Mutational analysis of a nanobody against Treponema purine nucleoside phosphorylase

The target is purine nucleoside phosphorylase from Treponema: MKSGSVLYGQFTENNDSPVWGMTLRNAGSMRFRWNEVNENRQSFLSELCGRDRKIAQVELYHSKEVVFVNEASECDGIKADGILTSNRSIIPVVTVADCMPIYMYDPVSGVAGMLHSGWKGTGIVENALSLAAEKCGSKPENFRIVLGPHIHDCCYNVDEQRASYFADNFTPDCIKIISPGQYALSLAAANIAVLKRCGVPDRNICIRPECTCCNDKFGSFRRETAPFASLPPEEKAGKFTVQAAFIKF

The starting nanobody, numbered sequentially along its chain, is: QVQLVESGGGSVQAGGSLRLSCAASGSRFFLAAMAWFRQAPGKGREGVAVIVKGTSYADAVKGRFTISQDNAKNTLYLQMNSLKPEDTAMYYCAANTYWYDNTDPFSEDLYAYWGQGTQVTVSS

Predicted starting complex, target first:
Amino acid sequence: MKSGSVLYGQFTENNDSPVWGMTLRNAGSMRFRWNEVNENRQSFLSELCGRDRKIAQVELYHSKEVVFVNEASECDGIKADGILTSNRSIIPVVTVADCMPIYMYDPVSGVAGMLHSGWKGTGIVENALSLAAEKCGSKPENFRIVLGPHIHDCCYNVDEQRASYFADNFTPDCIKIISPGQYALSLAAANIAVLKRCGVPDRNICIRPECTCCNDKFGSFRRETAPFASLPPEEKAGKFTVQAAFIKF
Amino acid sequence: QVQLVESGGGSVQAGGSLRLSCAASGSRFFLAAMAWFRQAPGKGREGVAVIVKGTSYADAVKGRFTISQDNAKNTLYLQMNSLKPEDTAMYYCAANTYWYDNTDPFSEDLYAYWGQGTQVTVSS
């Protein structure tokens, strides 16, 4: 039996609910840029969508921008960090490597949202919830949220400036002091604070426990680029495995 | 975090029936994969029945055992009919909150959470 290369889960117990998914390191890199060819990604996505579905994808730029689409082609050439849709024939896809994939589904309105959230993008869930309300009348209390595998506070150390920014803008509870000038940051705690302020019930929020940096089943920017710490950021592309995060009806 | 507790084991004569229960507790994890495994004395642990995107049964129990769940009570069941002496084993409840693609649902490696087991003894 071949070992799986994709992690799946559900939002609800209902069989007609979509599944959330994330590729593992052994699936190869899912890196995406509009002006690049990635044959490994193309092959995977072709198999994922089959004949009956379409891939909606955006080039990430670490923003809080979210787009709502009725057709996959509405994403063509778009840079954003989140995709909302109510079209059951669309598979929204983002990429992650230590940043948090945030999976959203409202069984009442039928809206699904696939978000990418790093430290710069923390709070993107507020924009996603606002856009879902605007486009579909969705209510925050009906959303089911999965905070997918990401770099956890066991591995995510930040300086005092970033720690202060998070404590002041989200919650002090997302920061733990490691030593003078070094802090552990929980991206999950920060995003949960935003979700709760927006009216998402705590009972509707699931946090995946997998740290992508600790667990080598996942690609990790921090772990995989550590041997290349002296290189400029642009030369680190290709030194780590990017995962695709997606929602499939 | 997820705790699984089996019950309903016991002794029964061949041809009899038992119903095993598995109570799941813990916070908000949806149990996406659920299963019964068993281990007879001196043998390895083997899958009996699973719910992973539908139900599947080991060949030895098809037509005799039925796996089901009651989501309102957060409980997994195994109805065992027409019991045979070779069904004598410790029965384990197993679960996980995710699955991998193209993975055998009877593989122990799919399941992260295990109960302590309940004994079933079938006498001739």

All structures are computed models of the target and binder together, and all outcomes are predictions rather than measurements.

Trial 1 mutates D to S at position 101, in the binder's CDR3, and is predicted to be beneficial. Serine keeps the aspartate's hydrogen bonds to the backbone of target S5 and V6 and its contact with Y8. It adds a contact with target M1 and a backbone hydrogen bond to G4, while binder N102 gains a bond to M1. A small, uncharged side chain may fit the target's N-terminus more closely. This variant becomes the current lead.

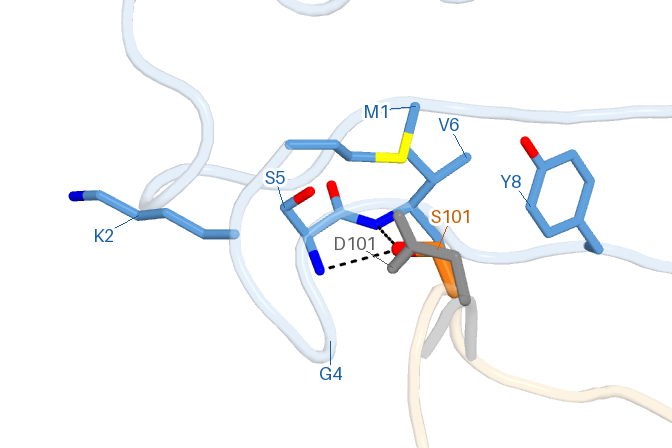
D to S at position 101 near target G4, S5 and V6, with the old side chain gray, the new one orange and target residues blue. In every panel, a dashed line is a polar contact in that particular model; some don't hold up in repeat predictions, and the text doesn't count them.

Trial 2 combines R to T at position 28, F to P at position 30 and Y to L at position 100, and is superior by the score. In CDR1, position 28 loses its salt bridge to target D202, and P30 rests against target Q10, F11 and T12, where phenylalanine met F11 and E13. Binder L100 keeps only the tyrosine's contact with target L7. The salt bridge appears dispensable, but no single mutation can be credited. All three are carried forward.

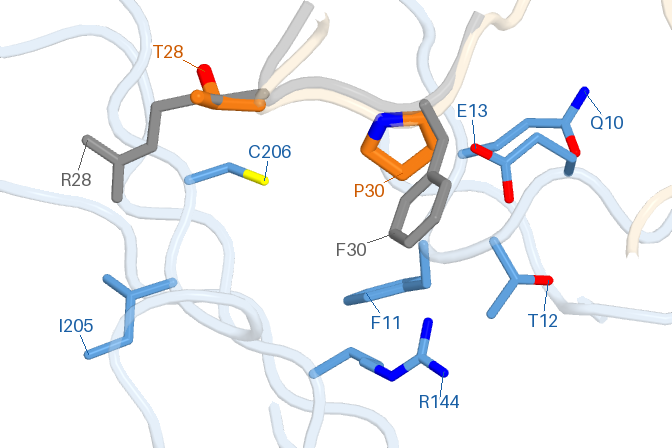
F to P at position 30 and R to T at position 28, with target Q10, F11, T12 and C206.

Trial 3, S to P at position 101, is predicted to be severely damaging. The variant cannot be placed reliably on the target. Proline lacks both the backbone NH and the hydroxyl of serine, so it probably disrupts the hydrogen bonds to target G4, S5 and V6.

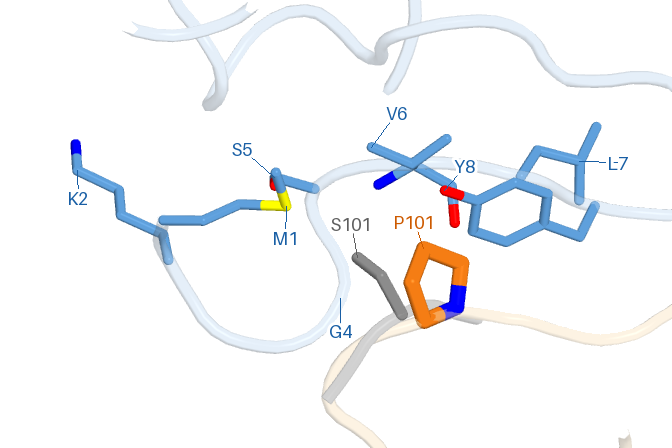
S to P at position 101, overlaid on the earlier pose beside target G4, S5 and V6.

Trial 4 introduces F to L at position 29, Y to R at position 98 and W to Y at position 99, and is computed to be highly unfavorable. No dependable complex emerges. In the current lead, these aromatic residues cover target C206 to R208, L7, and Y8 to Q10 with V19, respectively, so any of the replacements could remove needed packing.

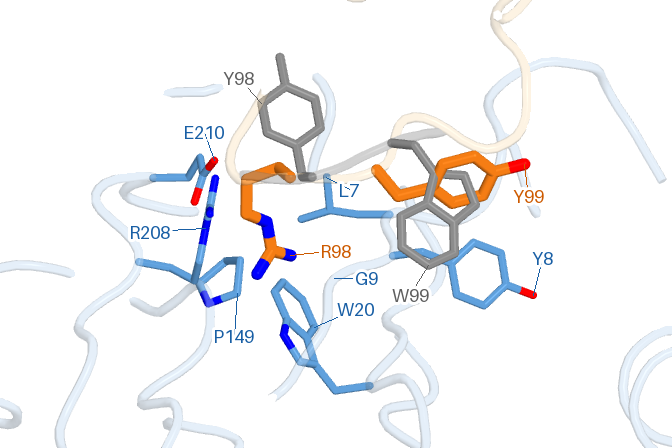
Y to R at position 98 and W to Y at position 99, overlaid on the earlier pose near target L7, Y8 and R208.

Trial 5 pairs P to R at position 30 with T to Y at position 103, and is expected to give a weaker binder. Arginine abandons the proline's contacts with target Q10, F11 and T12 and only grazes C206. Position 103 is peripheral before and after, making the lost CDR1 packing the likelier cause.

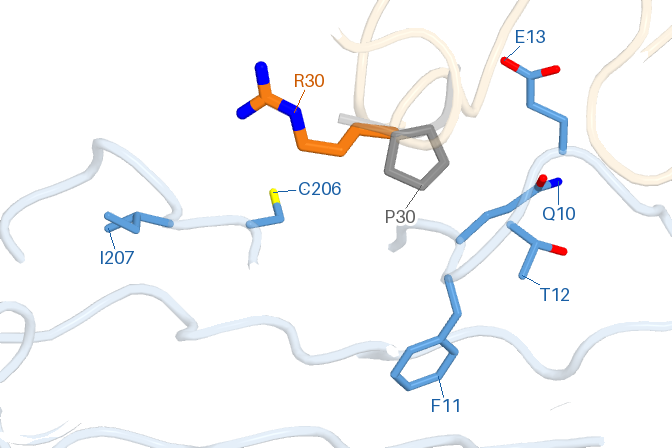
P to R at position 30, with target Q10, F11, T12 and C206.

Trial 6, Y to F at position 98 with L to Y at position 100, is far inferior by the score. Both residues still meet target L7, while F98 adds target R208 and Y100 adds target L24. These contacts do not explain the decline.

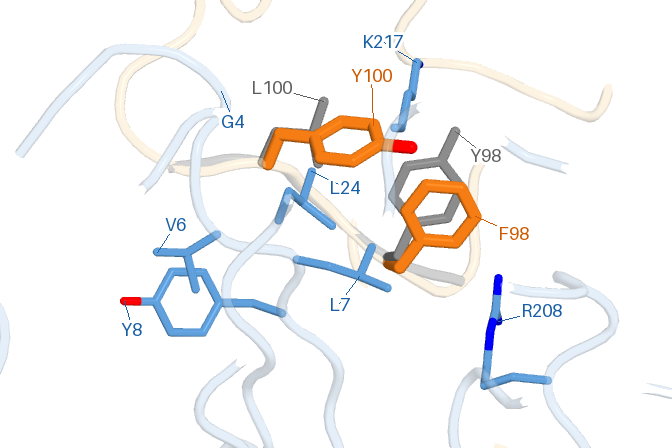
L to Y at position 100 and Y to F at position 98, with target L7, L24 and R208.

Trial 7 makes G to Q at position 54 and Y to Q at position 98, and is predicted to be deleterious. Position 54, in CDR2, has no persistent contact either way. Q98 still touches target L7 and gains a hydrogen bond to R208, which may not compensate for losing an aromatic ring beside the leucine.

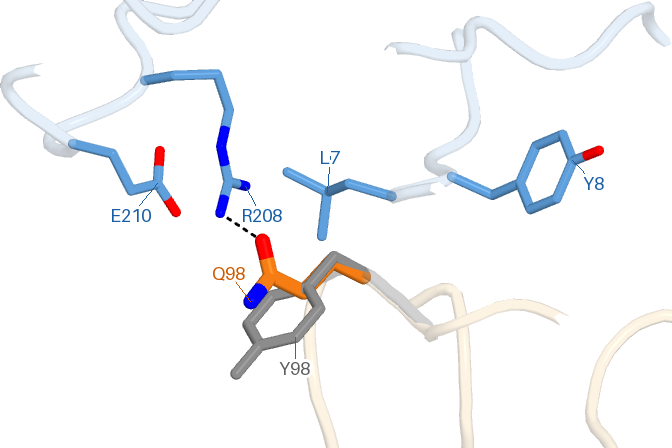
Y to Q at position 98, with target L7 and R208.

In trial 8, W to E at position 99 is computed to be strongly unfavorable. The variant has no reliable binding mode. The tryptophan pairs its backbone with target Y8 and lies across Y8, G9, Q10 and V19, a surface that a smaller, charged glutamate presumably cannot cover.

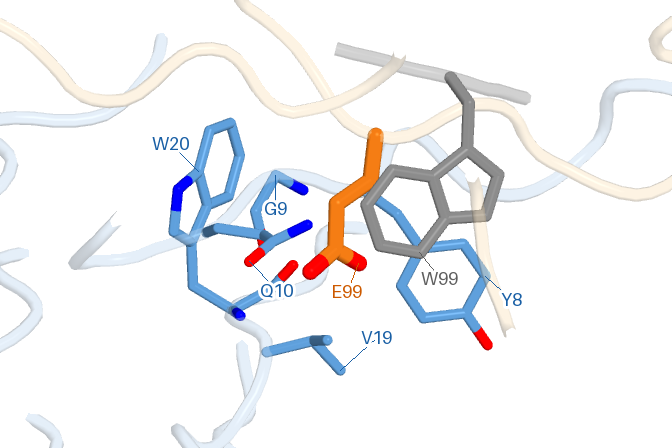
W to E at position 99, overlaid on the earlier pose with target Y8, G9, Q10 and V19.

Trial 9 combines T to W at position 28 with W to Y at position 99, and is predicted to be highly damaging. The binder's placement is again uncertain. T28 only brushes target C206 in the current lead, and every variant lacking W99 fares badly. This suggests that tyrosine cannot replace the larger indole, although added bulk at position 28 may contribute.

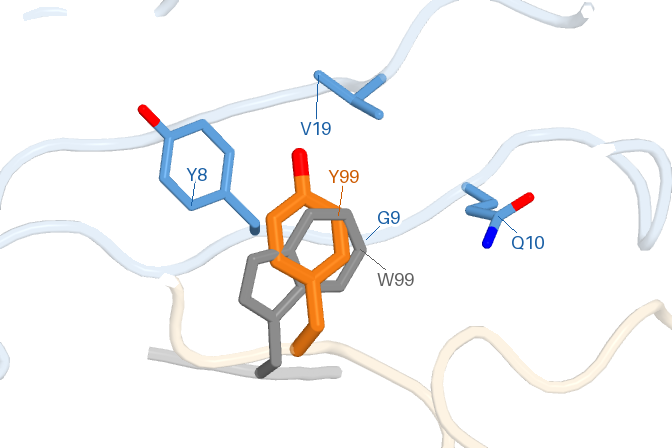
W to Y at position 99, overlaid on the earlier pose with target Y8, G9, Q10 and V19.

Trial 10, K to R at position 53 with Y to F at position 98, is predicted to be advantageous. The CDR2 lysine has no lasting contact, whereas arginine hydrogen-bonds to target Q10, N15 and S17 and leans against V19. Its branched guanidinium group plausibly suits this polar loop, though its effect is not isolated. F98 stays against target L7, and its acceptance here points toward Y100 as the liability in trial 6. Both mutations join the current lead.

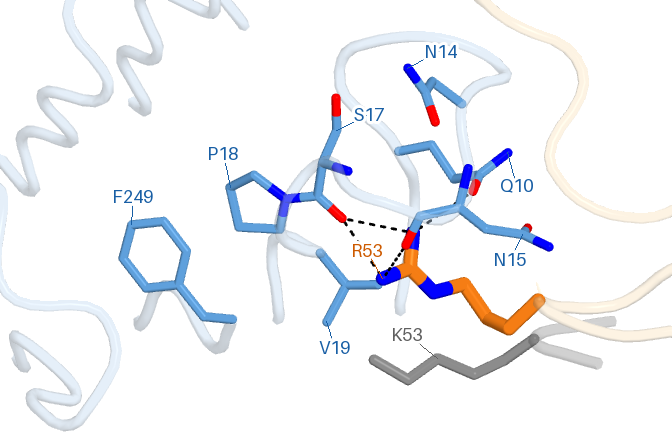
K to R at position 53, with target Q10, N15, S17 and V19.

Trial 11 introduces F to H at position 29 and L to E at position 100, and the variant is expected to be a weaker binder. H29 gives up some packing but bonds to the backbone of target I207. E100 exchanges contact with target L7 for a salt bridge to K217, and binder S101 loses contact with target Y8. The charge pair may be a poor substitute for nonpolar packing.

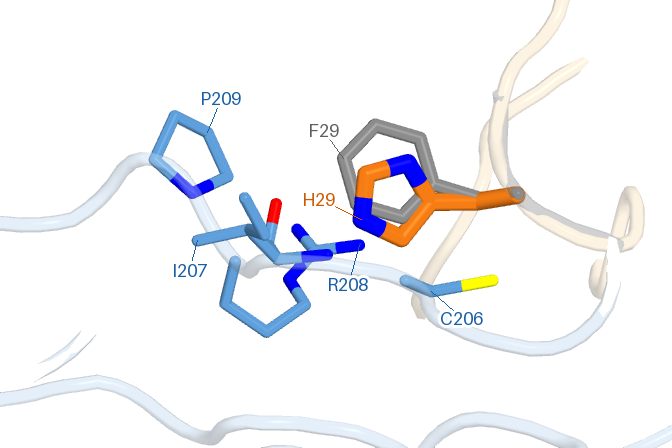
F to H at position 29, with target C206, I207 and R208.

Trial 12, F to H at position 29 with N to G at position 102, is predicted to be neutral. Where phenylalanine spans target C206 to P209, histidine touches C206 and bonds to I207. Glycine loses the bond to target M1 but keeps the backbone bond to S3. Both seem tolerated, which implicates E100 in trial 11. The current lead is unchanged.

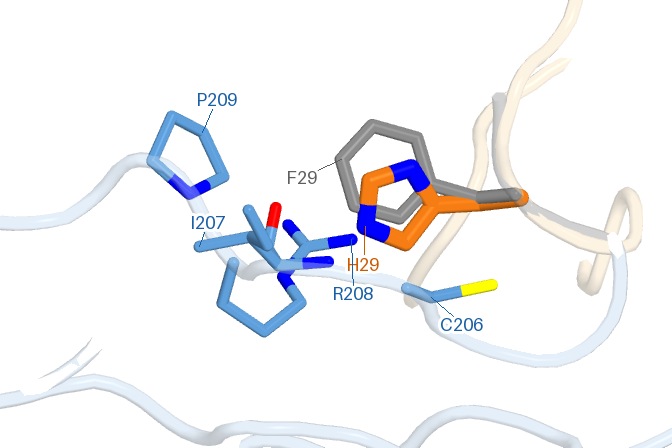
F to H at position 29, beside target C206 to P209.

Trial 13 makes G to K at position 54, T to V at position 97 and N to R at position 102, and is much inferior by the score. No trustworthy complex is obtained, so the cause is uncertain. Valine lacks the hydroxyl with which T97 bonds to target R208, and arginine may fit poorly beside target M1 and S3.

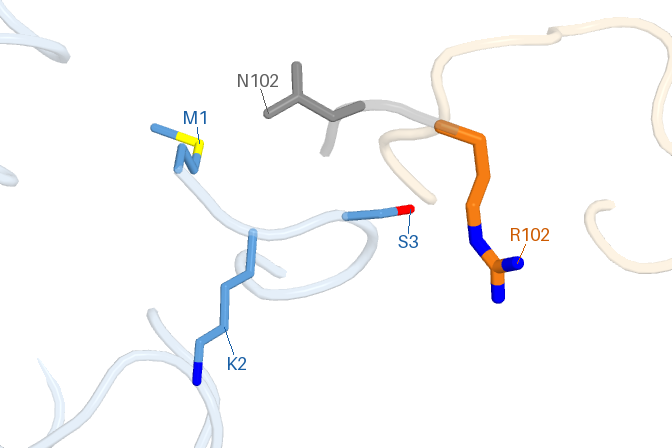
N to R at position 102, overlaid on the earlier pose with target M1, K2 and S3.

Trial 14 pairs F to H at position 29 with T to D at position 97, and is computed to be favorable. H29 again bonds to the backbone of target I207, and D97 replaces the threonine's hydrogen bonds to target R208 with a salt bridge. Since H29 brings no gain in its other pairings, the complementary charge is the likelier source. Both mutations are kept.

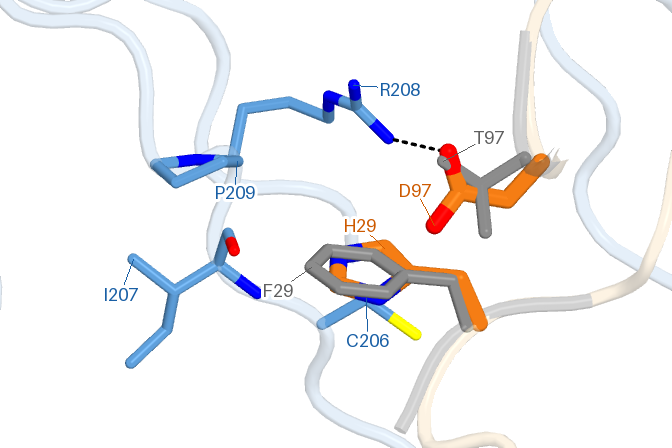
F to H at position 29 and T to D at position 97, with target C206, I207 and R208.

Trial 15, D to N at position 97 with S to D at position 101, is predicted to be deleterious. Asparagine reduces the salt bridge with target R208 to a hydrogen bond. D101 still bonds to target G4, S5 and V6, but binder N102 loses its bond to M1. Either mutation could contribute, and trial 1 independently favors serine.

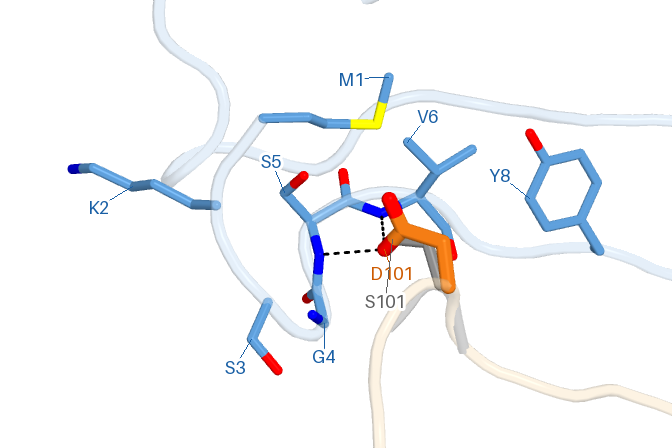
S to D at position 101, with target M1, G4, S5 and V6.

In trial 16, L to V at position 100 is expected to give a weaker binder. Leucine sits against target L7, whereas valine only skims it, probably because the shorter side chain lacks the reach. Binder H29 also loses its bond to target I207.

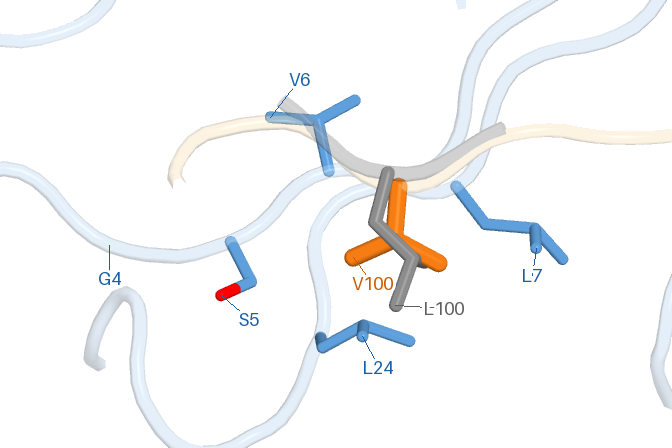
L to V at position 100, with target L7 and L24.

Trial 17 combines F to L at position 98, S to D at position 101 and N to L at position 102, and is computed to be very unfavorable. L98 keeps target L7 and adds W20 and R208. However, D101 loses the backbone pairing with target G4, L102 forfeits the bonds to target M1 and S3, and binder P30 leaves target Q10 to T12. Together, these losses probably outweigh the added packing.

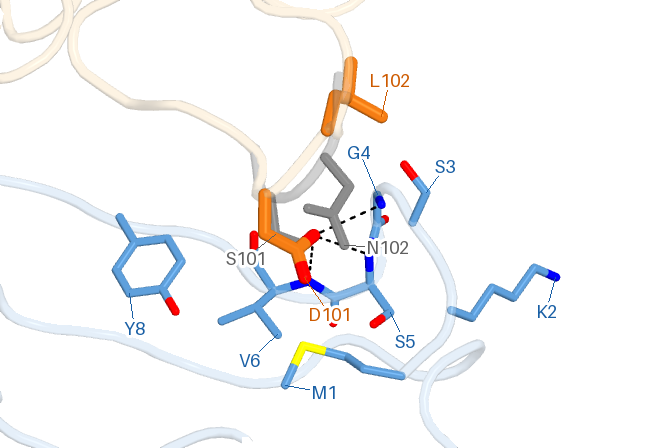
S to D at position 101 and N to L at position 102, with target M1, S3, G4 and V6.

The best design is that of trial 14, which is far superior to the start by the score and has a confidently modeled interface. It carries the new residues T28, H29, P30, R53, D97, F98, L100 and S101.

Its sequence is: QVQLVESGGGSVQAGGSLRLSCAASGSTHPLAAMAWFRQAPGKGREGVAVIVRGTSYADAVKGRFTISQDNAKNTLYLQMNSLKPEDTAMYYCAANDFWLSNTDPFSEDLYAYWGQGTQVTVSS

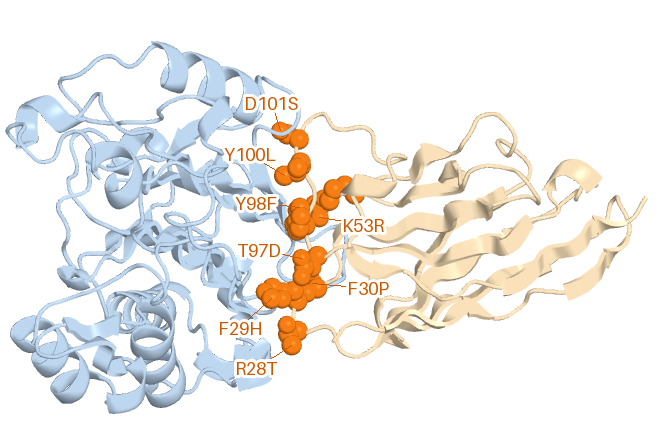
The final complex, with the target pale blue, the binder pale orange and side chains that differ from the start as orange spheres.

The predictions favor a binder whose CDR3 pairs its backbone with the target's N-terminal segment. Within CDR3, they favor tryptophan at 99 over target Y8 to Q10 and V19, an aromatic ring at 98 and leucine at 100 against target L7, a small serine at 101, and an acidic residue at 97 facing target R208. Around this core, the preferred designs have proline at 30 against target Q10 to T12, arginine at 53 bonding to the target loop around N15, and histidine or phenylalanine at 29 beside target C206. Several of these preferences rest on combined mutations. The predictions argue against replacing W99, placing proline or aspartate at 101, or making position 100 shorter, charged or aromatic, and additional contacts alone do not ensure a better predicted binder.